# Side-chain swaps in a minibinder against a Streptococcus S41 family peptidase

Target, an S41 family peptidase from Streptococcus: MTKLSGGKHSYFYTPKEFKTSQKEESRLPVIKNENDIPYLKLPPFMGNEKEAKAYRTMLHQALTKETYKRVIVDFENNSGGNMYPMIGGLAAILPNGTLFQFEYANGQKIGTTLSQILASKQTEEKNSSKTIPIAILVNGNTASSGEMTTLAFKGLPNVKIFGKPTAGYTTGNMVYSLYDGATIQLTVSRIIDRKGNRYENTPIEPDIATTTPLNDARTWLQEQMSK

Starting minibinder: SPEELLRKSREVAERALDAILDWLQENPDFPSAQVIMRIYRQPDGSYIADLEPIGVSGARQRFYFDPAIELVRDESLAN

Predicted complex (target, then binder):
């Protein structure tokens, strides 16, 4: 892989390197429940469509099958992949509408909506857009689609992000195929969150910088119960 | 040269993208958050660009460009 001008998110792949880069990490989410607080860990993921459905379904079931008043979502070490099952699996705790925008060099902005991610004009199970407290965990290995999934939550009043600044792979990219199967990945857009903050190869800063994000998140969530 | 081929391919891709962005504005239901754009130069000097969403099947769009990289038409390749 050869880096190109256009920042740390631009690469050139030979045909062989591109095929190898498509070999998928297909780990499933880790779901736990402790003291009626669901804990959802989302690993990096680039599996096929069947595996993506499994990934999304596990998250969806964790968030719709049982009652809860708080949740922890852990993006630590989520280096990216396919964002669709990540965001789509978390739909029950995300608002409808635009999650973030891609801003292109010609000034155009293309928004990504929850409906677009779900490939549905409606939520199959009444998405209540829950306003419960949500603690998000991130670290320096949270990258790319892991960062995009974090941005889907950033700026919501019921959300607090704990941990360390993310890796800073916060750009939109496109992959171009050349005649001989070689590909090029170019940074083609920057990201705008719901608060209007622009990201172009810059880390996402947590709301609470901490080396013990899980414990601090639990403490914060306990404080939210007293209200 | 490999360097000149890369520069030309980037130039073609960037110009095609501008037209495709206009299309995306008019087609907001297209799943554009993660896409592969594959560009093929045809023997007559025209171009085809396929826009394929990553991880979403059945939502492939093909764009036809003349040799001046002006959009001529587009069509769904969904099955």
């Amino acid at each position: 892989m050869t880096k190109l001008s256009g920042g740390k998110h631009s690469y050139f792949y030979t045909p062989k390197e591109f095929k190898t880069s498509q070999k998928e990490e297909s780990r499933l989410p880790v779901i736990k429940n402790e003291n009626d607080i669901p804990y959802l860990k989302l690993p990096p993921f680039m599996g096929n469509e069947k595996e993506a459905k499994a990934y999304r379904t596990m998250l969806h079931q964790a968030l719709t099958k049982e009652t809860y008043k708080r949740v922890i979502v852990d993006f630590e070490n989520n280096s990216g992949g396919n964002m669709y099952p990540m965001i789509g699996g978390l739909a029950a705790i995300l608002p409808n509408g635009t999650l973030f925008q891609f801003e292109y060099a010609n000034g155009q902005k293309i928004g990504t909506t929850l409906s677009q991610i779900l490939a549905s004009k409606q939520t199959e199970e009444k998405n209540s857009s829950k306003t419960i407290p949500i603690a998000i965990l991130v670290n320096g290995n949270t990258a790319s689609s892991g960062e995009m999934t974090t941005l889907a939550f950033k700026g919501l009043p019921n959300v607090k992000i704990f941990g360390k600044p993310t890796a800073g792979y916060t750009t939109g990219n496109m992959v171009y195929s050349l005649y001989d199967g070689a590909t090029i990945q170019l940074t083609v857009s920057r990201i705008i969150d719901r608060k209007g903050n622009r990201y172009e190869n810059t880390p996402i800063e947590p709301d609470i910088a901490t080396t013990t994000p899980l414990n601090d998140a639990r403490t914060w969530l306990q404080e939210q119960m007293s209200k | 040269s490999p360097e000149e081929l890369l520069r030309k391919s980037r130039e073609v891709a960037e110009r095609a993208l501008d037209a495709i962005l206009d299309w995306l504005q008019e087609n907001p239901d297209f799943p554009s958050a993660q896409v592969i754009m594959r560009i093929y130069r045809q023997p007559d000097g025209s171009y085809i660009a396929d826009l394929e969403p990553i991880g979403v099947s059945g939502a492939r769009q093909r764009f036809y460009f003349d040799p001046a990289i002006e959009l001529v038409r587009d069509e769904s390749l969904a099955n």

All structures and outcomes here were computed rather than measured, so each binding effect is a prediction.

## 1. Q25K+A33M

In the starting design, the first template, binder Q25 hydrogen-bonded to the target's K109 backbone, while loop residue A33 nestled among target M83, Y84, F102 and T112. Predicted binding was far weaker, and no reliable complex emerged. Methionine may have overfilled the space around alanine, though lysine could also have contributed.

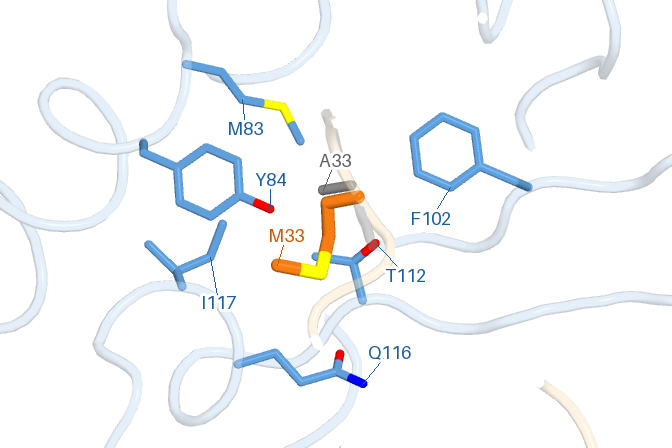
Binder swap A33M with target M83, Y84, F102 and T112, showing the old side chain in gray, the new in orange and target residues in blue. Here and below, any dashes link polar atoms that lie close in one sampled model; a bond that most other predictions lack is treated as absent in the text.

## 2. I36R+V56L

Binder I36, on the first strand, rested against target V175, and loop residue V56 against target Y84. The modelled interface improved, and this candidate became the template. R36 kept the same partner, while L56 also reached target A119, and binder I39 gained backbone pairing with target S177. Leucine's longer hydrophobic reach plausibly helped.

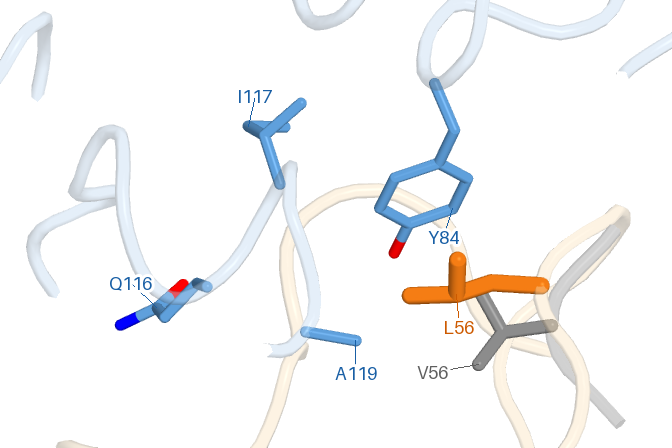
Binder swap V56L with target Y84 and A119.

## 3. L5P+Q25S

On the binder's first helix, L5 grazed target D180, while Q25 engaged target K109 and I110. The pair was predicted to be neutral and was not kept. P5 stayed peripheral, and the shorter S25 lost the hydrogen bond to K109, suggesting that this bond was dispensable.

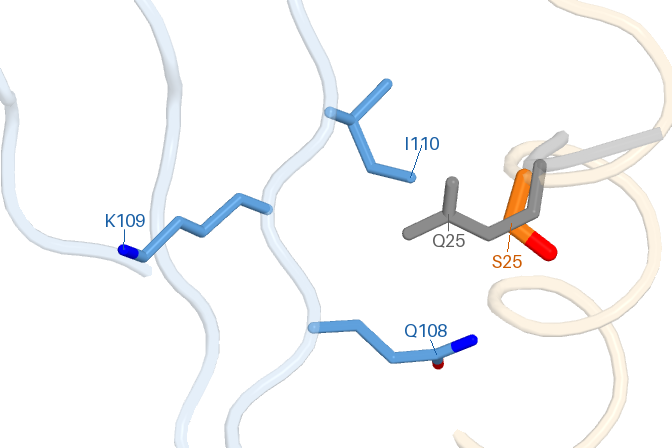
Binder swap Q25S with target Q108, K109 and I110.

## 4. Q34N+L56V

Binder Q34 hydrogen-bonded to target N82, S145 and the M83 backbone, and L56 lay against target Y84 and A119. The predicted effect was negative, so the template stood. N34 traded those bonds for one to the target's G81 backbone, and V56 lost A119. Both shorter side chains probably fell short of useful partners.

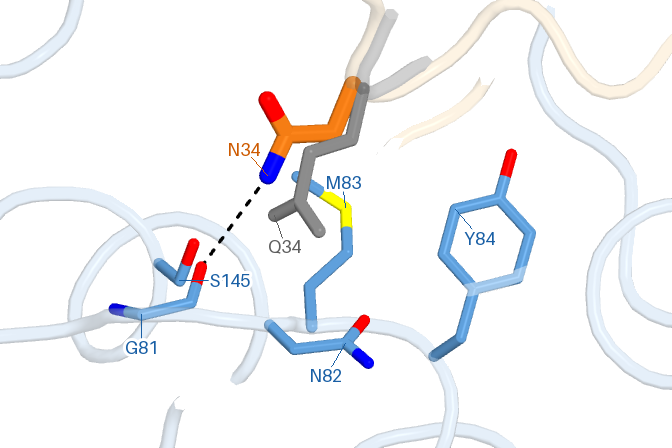
Binder swap Q34N with target G81, N82, M83 and S145.

## 5. L5I+L51N

Binder L5 only brushed target D180, as second-strand L51 did target M174. The modelled interface deteriorated sharply, and the candidate was dropped. I5 grazed target L178, while N51 had no lasting target contact. Such marginal contacts hardly explain the loss; a polar residue at 51 may have disturbed the binder's own hydrophobic packing.

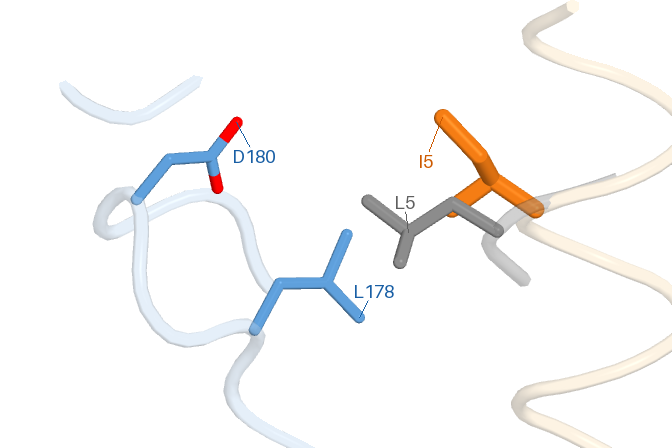
Binder swap L5I with target L178 and D180.

## 6. D22L+P31M

Binder helix residue D22 hydrogen-bonded to target Q108, while loop residue P31 touched target Q116 and bonded through its backbone to target Y84. These swaps were predicted to be strongly deleterious and were discarded. The binder could not be placed with confidence. Leucine's side chain cannot hydrogen-bond, and losing proline may have loosened the loop.

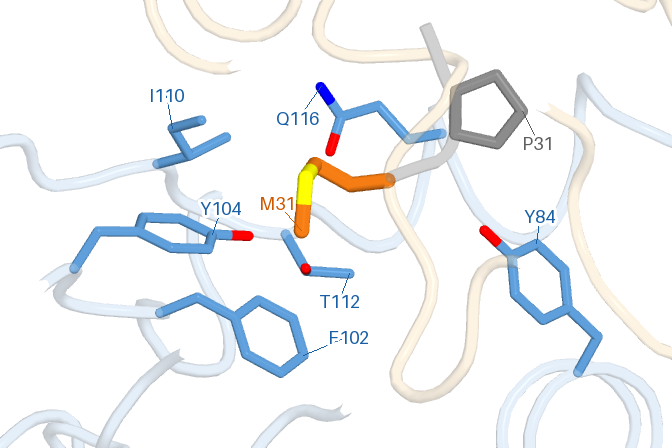
Binder swap P31M with target Y84, T112 and Q116.

## 7. R10P+R36I

Binder R10, in the helix, leaned on target L186, and R36 on target V175. Predicted binding was essentially unchanged, and the template stayed. P10 lost steady contact, while I36 still met V175. Neither arginine seemed essential, which pointed to V56L as the likelier source of candidate 2's gain.

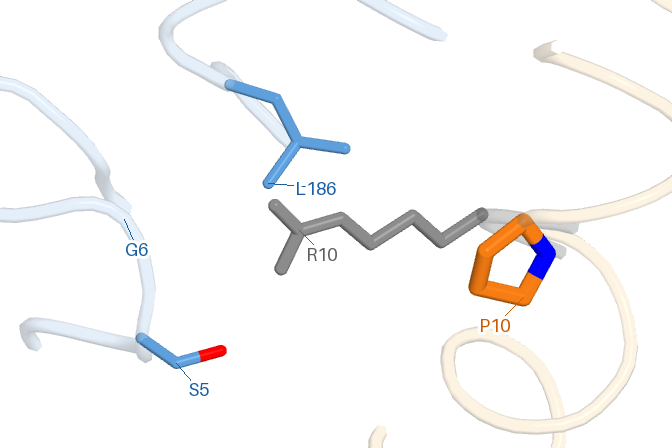
Binder swap R10P with target S5, G6 and L186.

## 8. L21M+L51A

Binder helix residue L21 sat against target Y104, while L51 skimmed target M174. The predicted effect was strongly negative, and neither swap was kept. No dependable bound arrangement was found. As in candidate 5, removing leucine 51 may have undermined the fold, although a flexible methionine might also fit poorly against Y104.

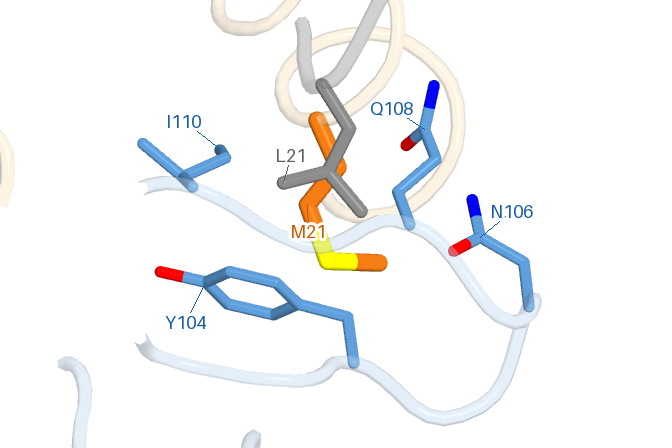
Binder swap L21M with target Y104, N106, Q108 and I110.

## 9. R10F+A13R

Along the binder helix, R10 contacted target L186 and A13 contacted target Y176. The modelled interface held level, leaving the template in place. F10 moved to target I184 and R13 spanned Y176 and L186, but binder L17 lost target Y104. New packing may have been offset by losses elsewhere.

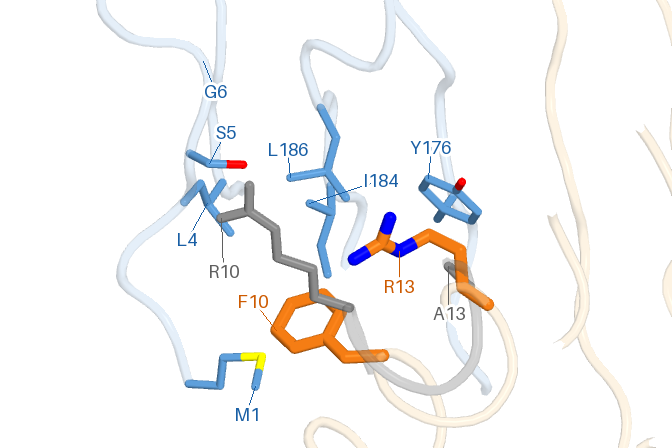
Binder swaps R10F+A13R with target Y176, I184 and L186.

## 10. L17F+L24I

Binder helix residue L17 fitted among target Y104, M174 and V188, while L24 lightly touched target I110. Predicted binding was weaker, so the candidate was set aside. I24 settled against I110, but F17 lost V188. A flat aromatic ring probably suited this hydrophobic patch less well than branched leucine.

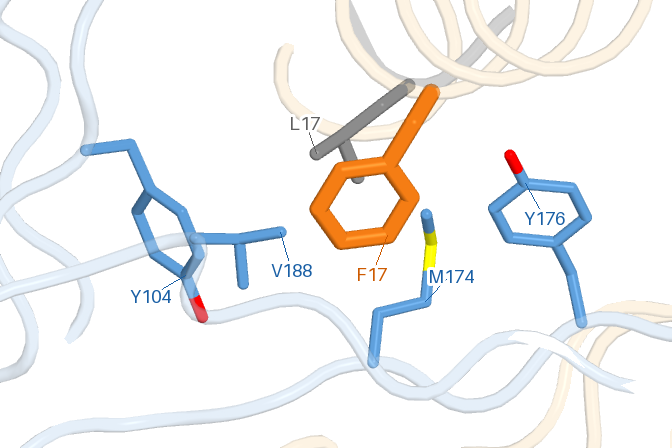
Binder swap L17F with target Y104, M174 and V188.

## 11. Q25M+R38A

Binder Q25 bonded to the target's K109 backbone, and first-strand R38 lay across target S177. The modelled interface deteriorated greatly, and the template was retained. M25 contacted target Q108 and I110 without the hydrogen bond, and A38 scarcely reached S177. Since candidate 3 tolerated losing that bond, suspicion fell on the truncation at 38 or on methionine itself.

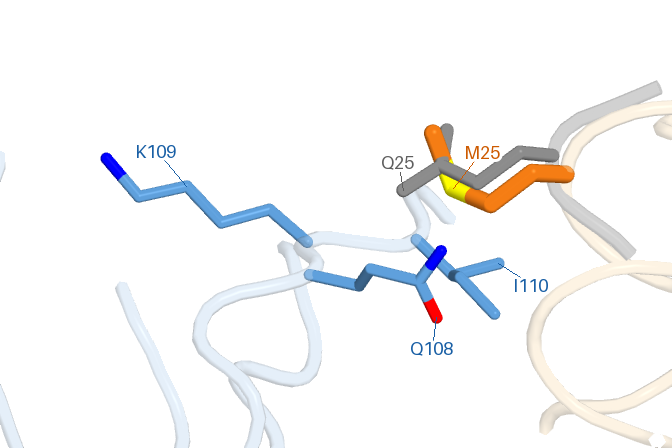
Binder swap Q25M with target Q108, K109 and I110.

## 12. D22T+V35L

Binder D22 hydrogen-bonded to target Q108, and first-strand V35 touched target M174. The pair was predicted to be beneficial and entered the template. T22 and L35 kept those partners, while binder S32 gained hydrogen bonds to target G111, T112 and Q116, and its loop neighbours shed some contacts. The larger leucine may have covered M174 better and repositioned the loop, but neither swap was tested alone.

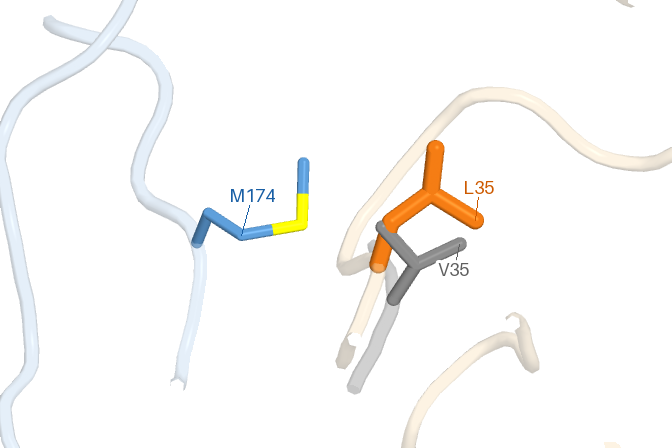
Binder swap V35L with target M174.

## 13. R10S+D29N

Binder R10 rested on target L186, and loop residue D29 formed a salt bridge with target K121. The predicted effect was negligible, and the swaps were not adopted. S10 and N29 made only glancing contacts. The lost salt bridge apparently mattered little, perhaps because water competed for its charges.

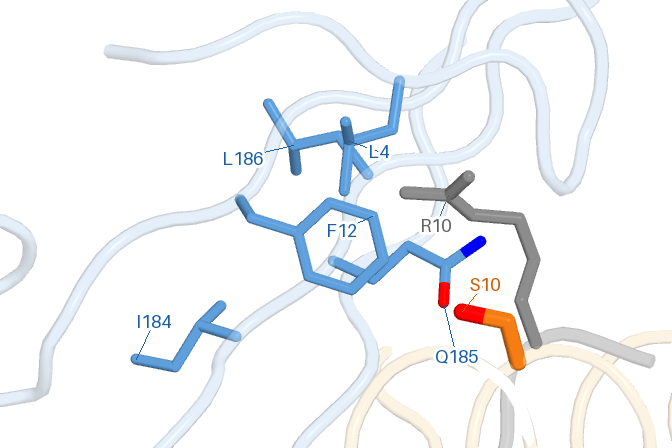
Binder swap R10S with target F12, Q185 and L186.

## 14. S9T+P28L

Binder helix residue S9 touched target L178, while the backbone of loop residue P28 bonded to target Q116. Predicted binding came out weaker, so the template stood. T9 added target I184, and L28 kept the backbone bond. These contacts did not explain the decline; the loop may have needed proline's rigidity.

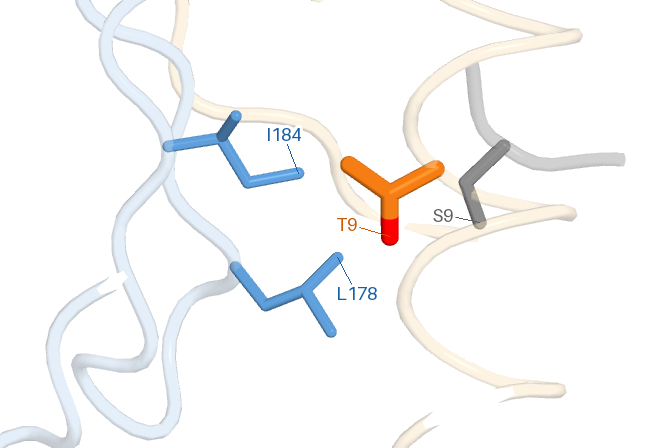
Binder swap S9T with target L178 and I184.

## 15. L6F+R38D

Binder L6, early in the helix, contacted target I184, and R38 contacted target S177. Predicted binding was stronger, making this candidate the template. F6 switched to target F12, D38 retained S177, and binder S9 and I39 gained target Y179. Aromatic pairing plausibly helped, and position 38 apparently needed no positive charge.

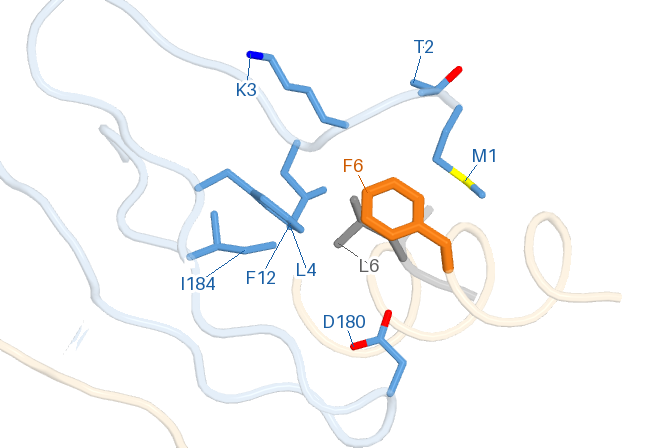
Binder swap L6F with target L4, F12 and I184.

## 16. F6Y+K8I

Binder F6 lay against target F12, while nearby K8 grazed target Y179. The swaps were predicted to be deleterious and were dropped. Y6 added target L4, I184 and L186, but I8 made no steady contact, binder L5 and S9 lost Y179, and D38 lost target S177. Accommodating the hydroxyl may have shifted the helix, though I8 could share responsibility.

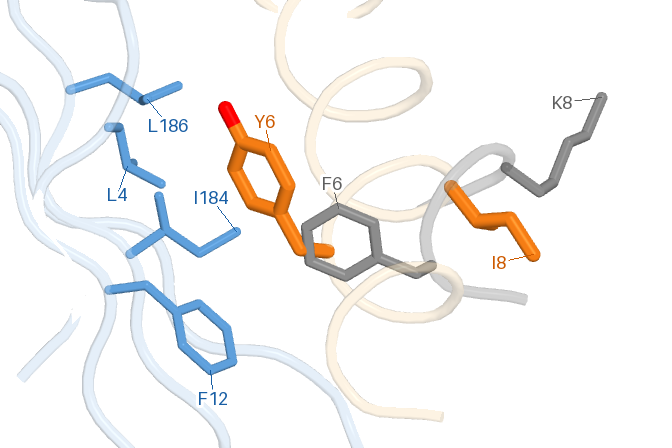
Binder swaps F6Y+K8I with target L4, F12, I184 and L186, the old binder superimposed on the new pose.

## What the target wants from a binder

Candidate 15 was the best overall, carrying L6F+D22T+V35L+I36R+R38D+V56L. Its interface was confidently modelled, and its predicted binding was far stronger than the starting design's.

Final minibinder: SPEELFRKSREVAERALDAILTWLQENPDFPSAQLRMDIYRQPDGSYIADLEPIGLSGARQRFYFDPAIELVRDESLAN

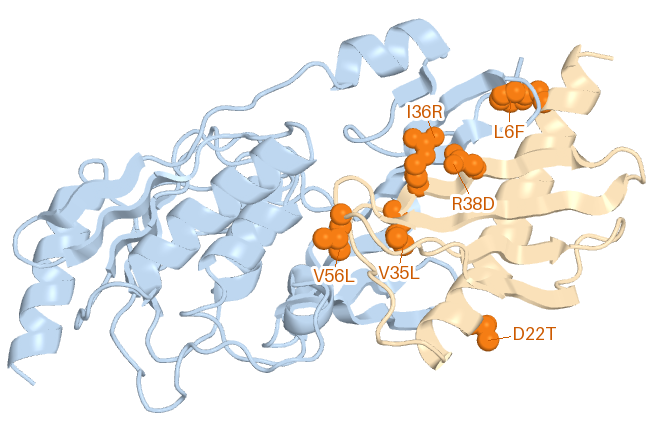
The final complex, with the target in pale blue, the binder in pale orange and side chains that differ from the start as orange spheres.

The predictions favor a binder strand whose L35, M37 and I39 pair backbones with target V175, S177 and Y179, flanked by well-fitted hydrophobic side chains. These include phenylalanine at 6 against target F12, leucines at 17 and 21 against target Y104, leucine at 35 against target M174, and leucine at 56 reaching target Y84 and A119.

In the binder loop, they favor a small residue at 33, a glutamine at 34 long enough to reach target N82 and S145, and probably the prolines at 28 and 31. Positions 22 and 38 appear to suit polar side chains, while 10 tolerates wide variation.

The models argue against bulk at 33, shortening at 34, an aromatic ring at 17, tyrosine at 6, alanine at 38, and small or polar replacements for L51, despite its slight target contact. Because the swaps came in pairs, each single-position preference remains an inference.